# Mutating a Minibinder Against a Cx9C Domain Protein

Target sequence: MSEILDQLLMEDIAKYCPQPFVQYHQCISQNHENPMNCLEKQQQLASCIKKDVPAFQKIMVQCNDIMIKYQTCLQSNLEKQSVCLPLLKDIRECASGCVDMHTTSMNELK

Starting binder sequence: MSEKLKKAIKIYKKIYYEEGPGSDSFLLHFIIYLVFGGKESIEYSAKLYKKYKGKYEEIIKLLKEFIEE

Predicted structure:
């Protein structure tokens, strides 16, 4: 279940946002001592994911409340993110409901 | 799905299982934190890159090769 969702998200990012995804990681690689130099690349990638990645868009529409709770939890527990794991599991269950209503893409199952 | 993408996901999972919430849902967590985390997500990625430099370089290589296919 979680592996299918991650595979779908990776496929969509690679299909719809490949350049912003690579550029963000390259920027971090080249600027890890001054990572704020990569803020624009992060914003470009985040914007692309929100606007052009269909799997994430469905999750944002259907699971927004849980996603906000998870983000708030992470900001309060950065040193112990495992505290927030139940909320991530809730998001995963919600997201799998939205995505499973459509054909999922898997190399092994096609 | 491309074997290059499968390999990249595997490397991401190894990194994030150690440093994140300890979940199989690494990419979902990464995306949420990236989209909503602002500068904290950038600083976190930079720390991970320093610690896992070789793995991140392989991810970048795999993604570039996939784009060029």
């Amino acid at each position: 279940m979680s592996e299918i969702l991650d595979q779908l998200l990776m496929e969509d990012i690679a299909k719809y946002c490949p350049q912003p995804f690579v550029q963000y990681h390259q920027c971090i690689s080249q600027n890890h001592e001054n990572p704020m130099n990569c803020l624009e690349k992060q914003q470009q990638l985040a914007s692309c994911i929100k606007k052009d990645v269909p799997a994430f868009q469905k999750i944002m529409v259907q699971c927004n409340d849980i996603m906000i709770k998870y983000q708030t939890c992470l900001q309060s527990n950065l040193e112990k993110q495992s505290v927030c794991l139940p909320l991530l599991k809730d998001i995963r269950e919600c997201a799998s409901g939205c995505v499973d209503m459509h054909t999922t893409s898997m190399n092994e199952l096609k | 799905m491309s074997e290059k993408l499968k390999k990249a996901i595997k490397i991401y999972k190894k990194i994030y299982y150690e440093e994140g919430p300890g979940s199989d849902s690494f990419l979902l967590h990464f995306i949420i934190y990236l989209v909503f985390g602002g500068k904290e997500s950038i600083e976190y990625s930079a720390k991970l890159y320093k610690k896992y430099k070789g793995k991140y370089e392989e991810i970048i290589k795999l993604l570039k090769e996939f784009i060029e296919e």

The target was an IMS import disulfide relay-system CHCH-CHCH-like Cx9C domain-containing protein from Phaffomycetaceae, possibly a single domain of it. The site was mostly helical, mixing hydrophobic residues such as L9, M10, F56 and I91 with polar ones such as D6, H25 and Q42. The 69-residue binder met it with four helices, the second running through the middle of the interface.

All structures and binding effects described here were predicted by computation, and none was measured in a laboratory. Each candidate was made from the best design so far, called the parent, and compared with it. Mutations always refer to the binder.

## The central helix and its flanks

If I31->L + I42->R was made, binding was predicted to be better. In helix 2, leucine kept isoleucine's hydrophobic contacts with the target's L9, I13, I49 and F56. In helix 3, arginine still lay against the target's P35, L39 and Q42, but also reached C38 and hydrogen-bonded to Q42 and the P35 backbone. A long side chain with a hydrogen-donating tip plausibly suited this mixed surface, although neither mutation was tested alone. This candidate became the parent.

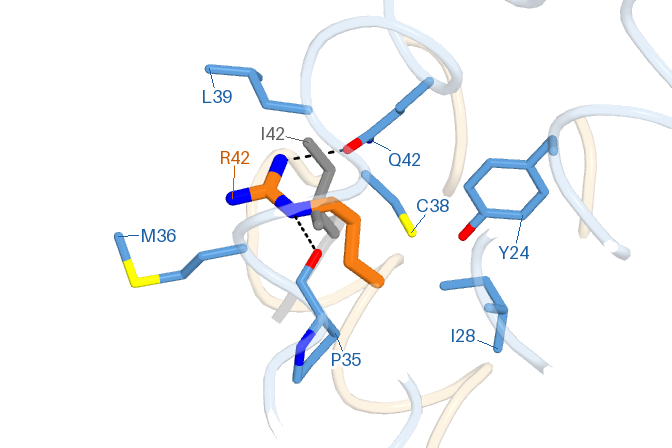
I42->R near target P35, C38, L39 and Q42, with the old side chain gray, the new one orange and target residues blue. Here and below, any dashes link polar atoms that lie close in one sampled model; some don't hold up in repeat predictions, and the text doesn't count them.

There was reason to expect that I9->F + S25->G made binding neither stronger nor weaker. In helix 1, phenylalanine added the target's D6 to isoleucine's contacts with Q7 and M10. In the following loop, glycine gave up serine's contact with the target's R92 and made a backbone hydrogen bond to D6. The changes may have offset each other or mattered little, and the parent stayed.

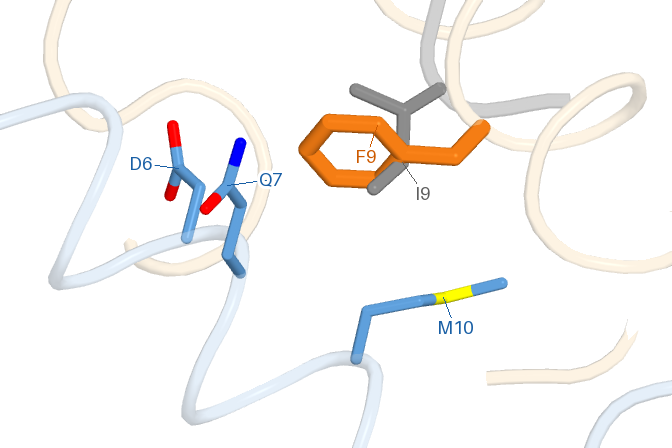
I9->F beside target D6, Q7 and M10.

The takeaway for K50->A + I60->Y was that predicted binding deteriorated. The binder's K50 had rested against the target's H32 and formed a salt bridge with E33, which alanine could not do. In helix 4, tyrosine kept contact with the target's H25 and Q26, adding V22 and a hydrogen bond to Q26. The lost charge pair or the bulkier ring could have outweighed those gains.

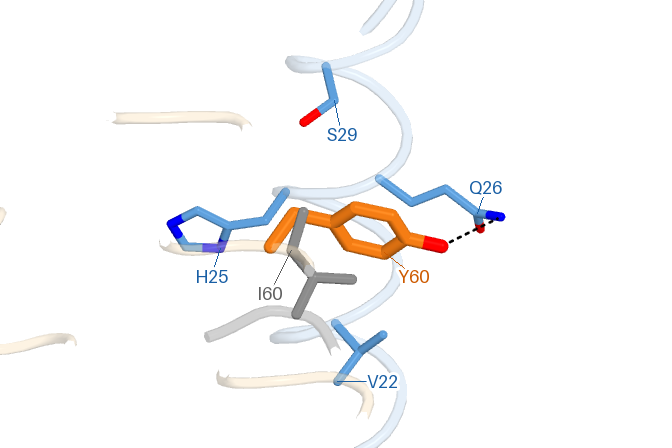
I60->Y among target V22, H25, Q26 and S29.

With D24->N + Y56->N, modelled binding came out weaker than for the parent. Loop position 24 only grazed the target with either side chain. The binder's Y56, however, had hydrogen-bonded to the target's H25 and leaned on H25 and I28, whereas the shorter asparagine made no lasting contact. Losing that ring was the more visible cost.

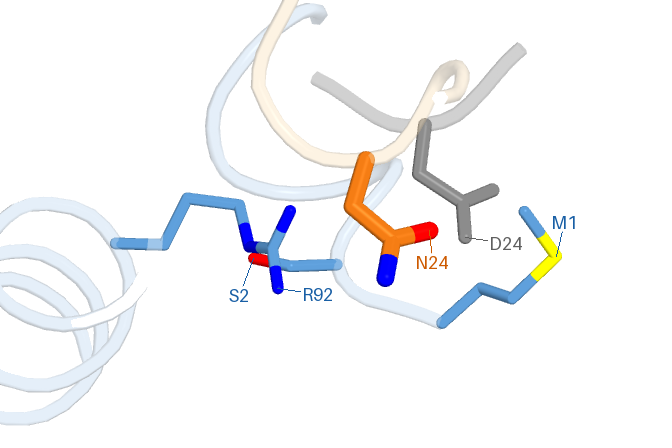
D24->N near target M1, S2 and R92.

If V35->A + F66->M was made, binding was predicted to be poorer. Valine in helix 2 had fitted against the target's A46, K50 and F56, while alanine offered only a backbone hydrogen bond to K50. In helix 4, methionine scarcely reached the target's A14, which phenylalanine had covered. Both mutations thinned the nonpolar packing, a likely reason for the decline.

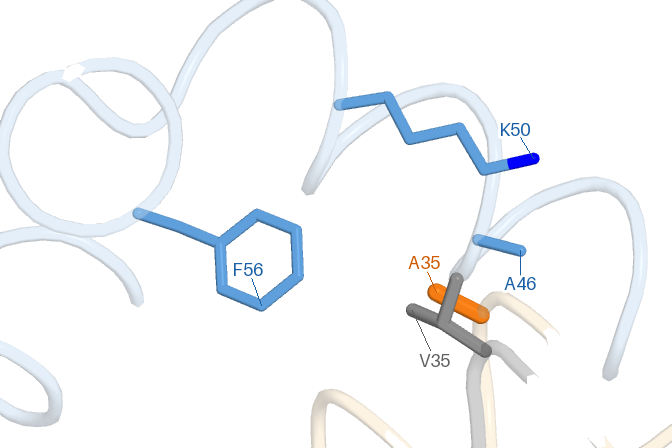
V35->A facing target A46, K50 and F56.

## The two ends of helix 2

There was reason to expect that L27->I + G38->H made binding weaker. Isoleucine kept the backbone hydrogen bond to the target's D6 and contact with M10, but lost L9. Branching closer to the backbone may have fitted this spot less well. Just past the helix, histidine preserved glycine's backbone bond to the target's Q42 and added L74, though replacing a loop glycine can also introduce strain.

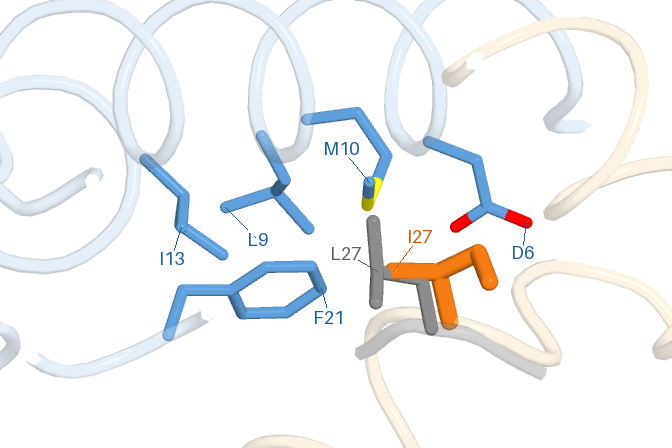
L27->I near target D6, L9 and M10.

The takeaway for L27->H + F36->H was a deterioration in predicted binding. H27 still met the target's D6, L9 and M10, but without leucine's backbone hydrogen bond to D6. H36 touched the target's Q71 as phenylalanine had. The missing bond, together with a polar ring against greasy L9 and M10, offered a plausible explanation.

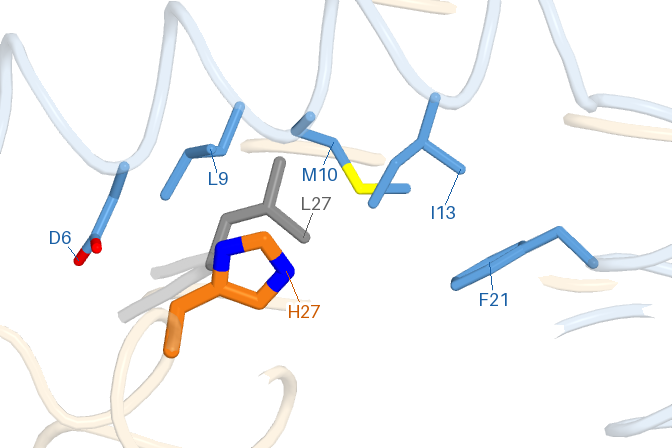
L27->H against target D6, L9 and M10.

## Helix 3 and its neighbors

With R42->I + Y49->P, computed binding came out weaker than for the parent. Restoring isoleucine preserved much of the packing and gave a backbone bond to the target's Q42, but removed arginine's hydrogen bond to the P35 backbone. Proline touched the target's I28 and S29 where tyrosine had touched S29 and H32. Because proline disrupts helical hydrogen bonding, this result could not be blamed on the reversion alone.

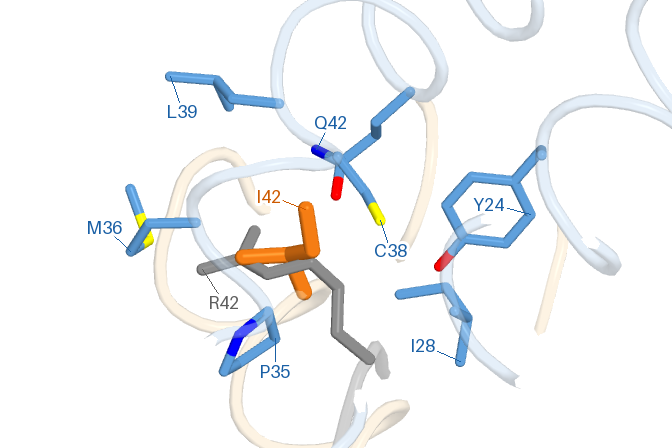
R42->I beside target I28, P35, C38, L39 and Q42.

If F30->V + Y33->N was made, binding was predicted to be poorer. Phenylalanine in helix 2 had nestled among the target's F21, Y24 and H25, and valine made no persistent contact. Asparagine lost tyrosine's hydrogen bond to the target's Q81 and only brushed Q42 and Q71. Vacating the aromatic cluster seemed the likelier problem.

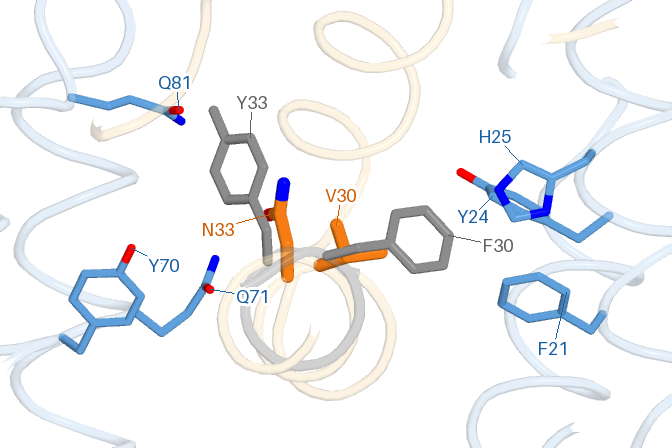
F30->V + Y33->N with target F21, Y24, H25, Y70, Q71 and Q81.

There was reason to expect that Y49->Q + I60->H made binding weaker. Glutamine traded the target's S29 and H32 for I28, P35 and a hydrogen bond to Y24. Histidine kept isoleucine's partners, the target's H25 and Q26, while the binder's Y12 and F30 both lost the target's F21. As with tyrosine, a ring at position 60 may have disturbed nearby packing, but the contacts did not settle the cause.

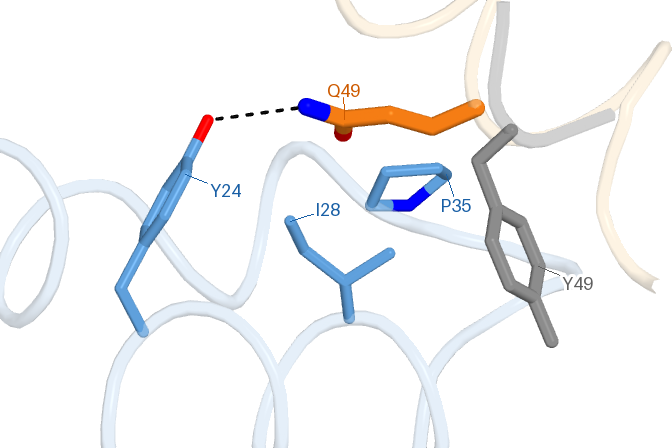
Y49->Q near target Y24, I28 and P35, with the old binder laid onto the new pose.

## Helix 1 and the adjoining loop

The takeaway for I9->F + Y49->A was that predicted binding improved. Phenylalanine spread over the target's E3 and D6 as well as Q7 and M10, and the binder's L27 gained the target's I13. Alanine made only glancing contact with the target's I28, S29 and H32, so tyrosine's hold on S29 and H32 appeared dispensable. I9->F had been neutral alongside S25->G, which left open whether the ring, the helix-friendly alanine or both were responsible. This candidate became the parent.

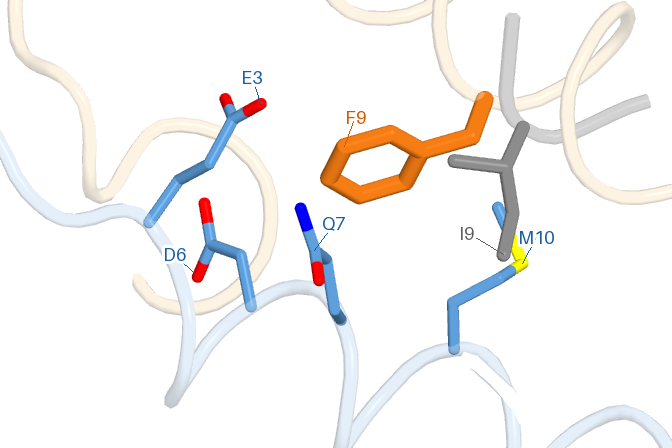
I9->F against target E3, D6, Q7 and M10.

With S25->W + H29->S, modelled binding came out weaker than for the parent. Tryptophan reached the target's S2, L5, R92, A95 and S96, but lost serine's hydrogen bond to R92 and contact with L88. At position 29, serine touched the target's L88 instead of lying against L74 and hydrogen-bonding to Y70. The broader surface apparently failed to repay these lost interactions.

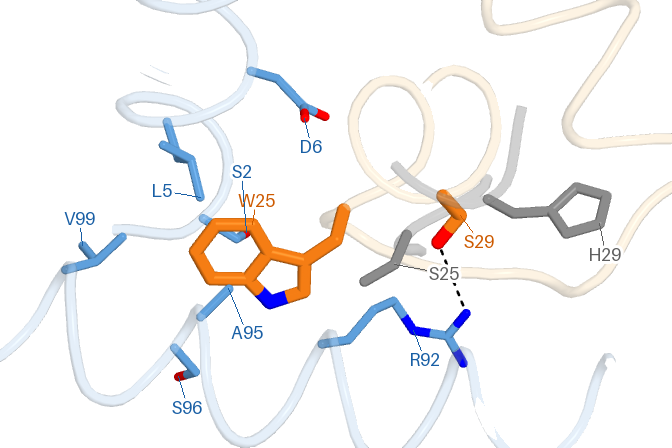
S25->W + H29->S with target S2, L5, R92, A95 and S96.

## The hydrophobic face of helix 2

If G20->D + L31->N was made, binding was predicted to be poorer. Loop position 20 went from a faint contact with the target's Q81 to none that lasted. Asparagine at 31 retained only the target's F56, losing L9, I13 and I49. Isoleucine and leucine had both filled this pocket, which probably offered a polar amide little in return for shedding its water.

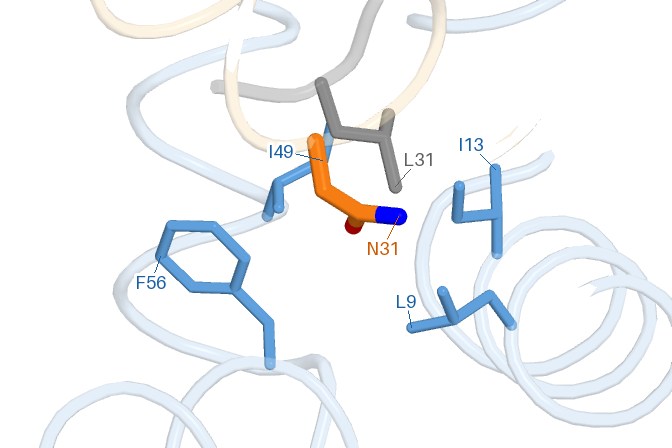
L31->N facing target L9, I13, I49 and F56.

There was reason to expect that E19->L + I32->N made binding weaker. Leucine, at the end of helix 1, met the target's Q81 more closely than glutamate had. Asparagine kept the target's Y70 and hydrogen-bonded to Q71, but released M67 and I91. The new bond was probably a poor exchange for that hydrophobic packing.

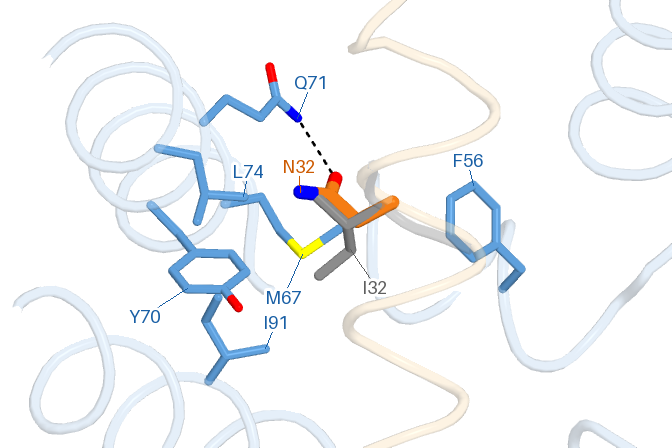
I32->N near target M67, Y70, Q71 and I91.

The takeaway for F30->K + E57->R was a deterioration in predicted binding. Lysine only skimmed the target's H25, whereas phenylalanine had pressed against Y24 and H25. Position 57 in helix 4 stayed at the fringe of the target's S29 with either charge. Together with the valine candidate, this suggested that position 30 needed its broad aromatic face.

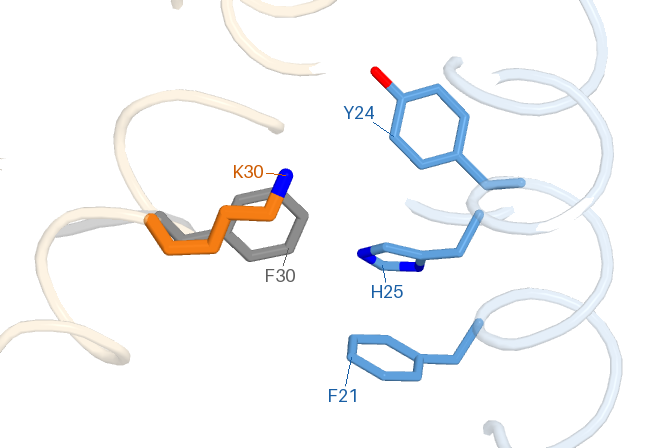
F30->K beside target F21, Y24 and H25.

With S25->A + I32->Y, computed binding came out weaker than for the parent. Alanine touched the target's R92 but could not hydrogen-bond to it, and lost L88. Tyrosine kept the target's M67 and gained M60 and a hydrogen bond to Q71, while leaving Y70 and I91. Both replacements for I32 had thus bonded to Q71 and lost I91, suggesting that a compact hydrophobic side chain fitted better.

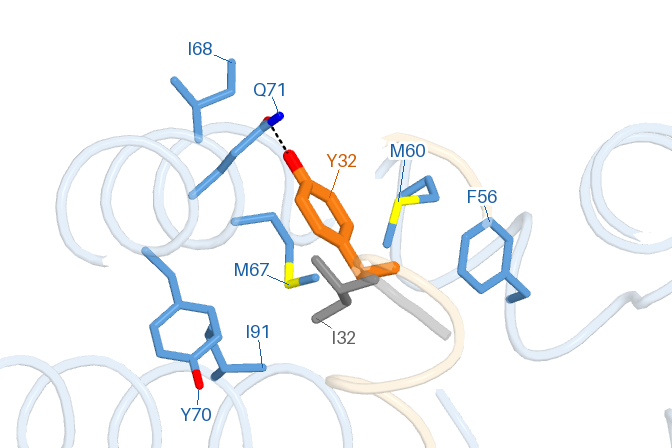
I32->Y among target M60, M67, Y70, Q71 and I91.

## Helix 2 and the rim of the site

If Y33->R + K64->R was made, binding was predicted to be comparable. Position 33 exchanged the target's L78 for nearby L74, and in helix 4 arginine rested on the target's V22 just as lysine had. Both positions seemed to tolerate a long, flexible side chain. The parent was retained.

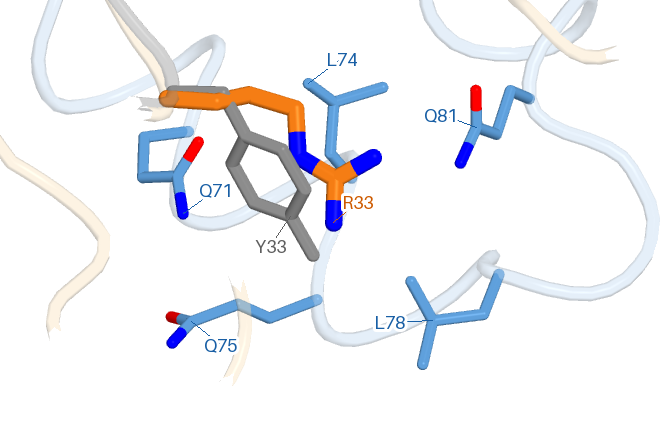
Y33->R near target L74, L78 and Q81.

There was reason to expect that L28->M + L34->E made binding weaker. Methionine kept the target's L9 and I91 and gained I59, but lost L88 and the backbone hydrogen bond to D6. The binder's L34 had been wedged among the target's Y24, Q42, L45 and A46, with a backbone bond to Q42. Glutamate made only marginal contact with Y24 and Q42, plausibly because a charge was unwelcome in that largely nonpolar pocket.

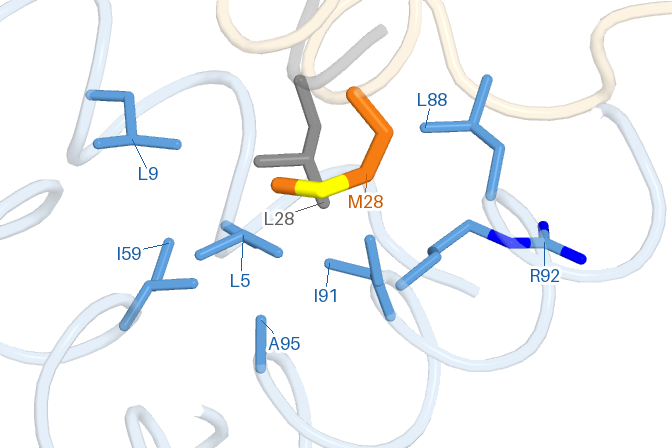
L28->M among target L9, I59, L88 and I91.

The takeaway for D24->E + Y33->M was that predicted binding improved. Glutamate moved from the target's M1 to S2 and remained near the like-charged E3. Methionine left the target's L78 and lightly touched Q42, Q71, L74 and Q81. Elsewhere, the binder's F36 gained the target's M67 but lost its backbone bond to Q71, and the binder's R42 gained the target's M36. The same F36 shift had accompanied the neutral Y33->R candidate, so the contacts did not clearly explain the gain. Both mutations were kept.

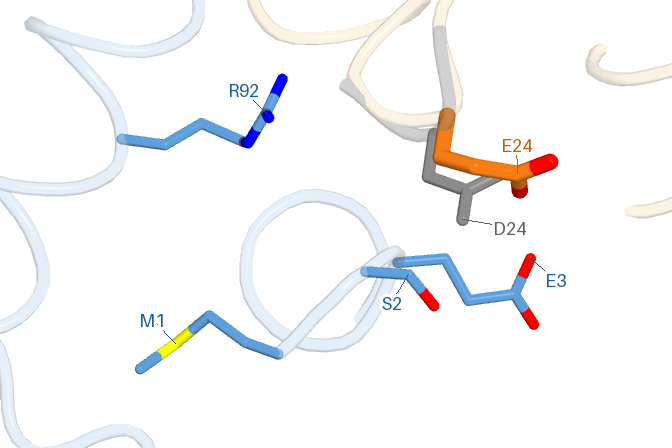
D24->E near target M1, S2, E3 and R92.

## The whole interface

That candidate was the best overall, carrying I9->F + D24->E + I31->L + Y33->M + I42->R + Y49->A. Its predicted binding was far better than the starting design's, and its interface was modelled with confidence.

Final binder sequence: MSEKLKKAFKIYKKIYYEEGPGSESFLLHFLIMLVFGGKESREYSAKLAKKYKGKYEEIIKLLKEFIEE

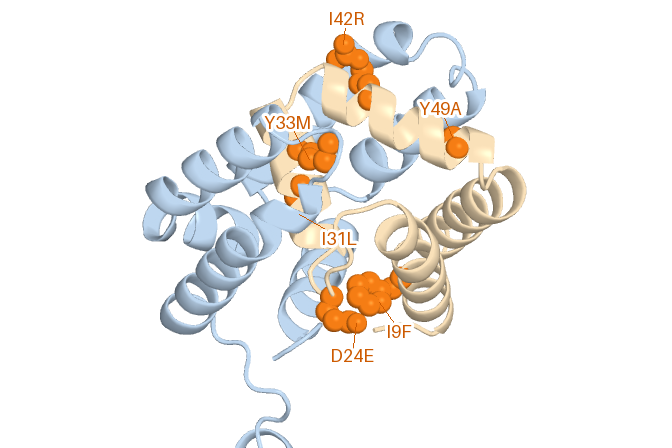
The final complex, with the target pale blue, the binder pale orange and the side chains that differ from the start as orange spheres.

Because mutations came in pairs, preferences at single positions remained inferences. The predictions favored a hydrophobic helix 2 at the center: leucines at binder positions 27, 28 and 31 around the target's L9, an aromatic F30 against the target's Y24 and H25, and aliphatic I32, L34 and V35 against the target's M67, L45 and F56, respectively.

Around this core, they favored keeping the backbone bonds to the target's D6 and Q42, along with the binder's H29 for the target's Y70, R42 for P35 and Q42, K50 for E33, and Y56 for H25. The best design also paired phenylalanine at binder position 9 with alanine at 49, and glutamate at 24 with methionine at 33, a position that appeared fairly permissive.

The predictions argued against shrinking the core side chains or making them polar or charged, and against rings at binder position 60 or proline within helix 3. Above all, they disfavored giving up snug hydrophobic packing to gain a new hydrogen bond.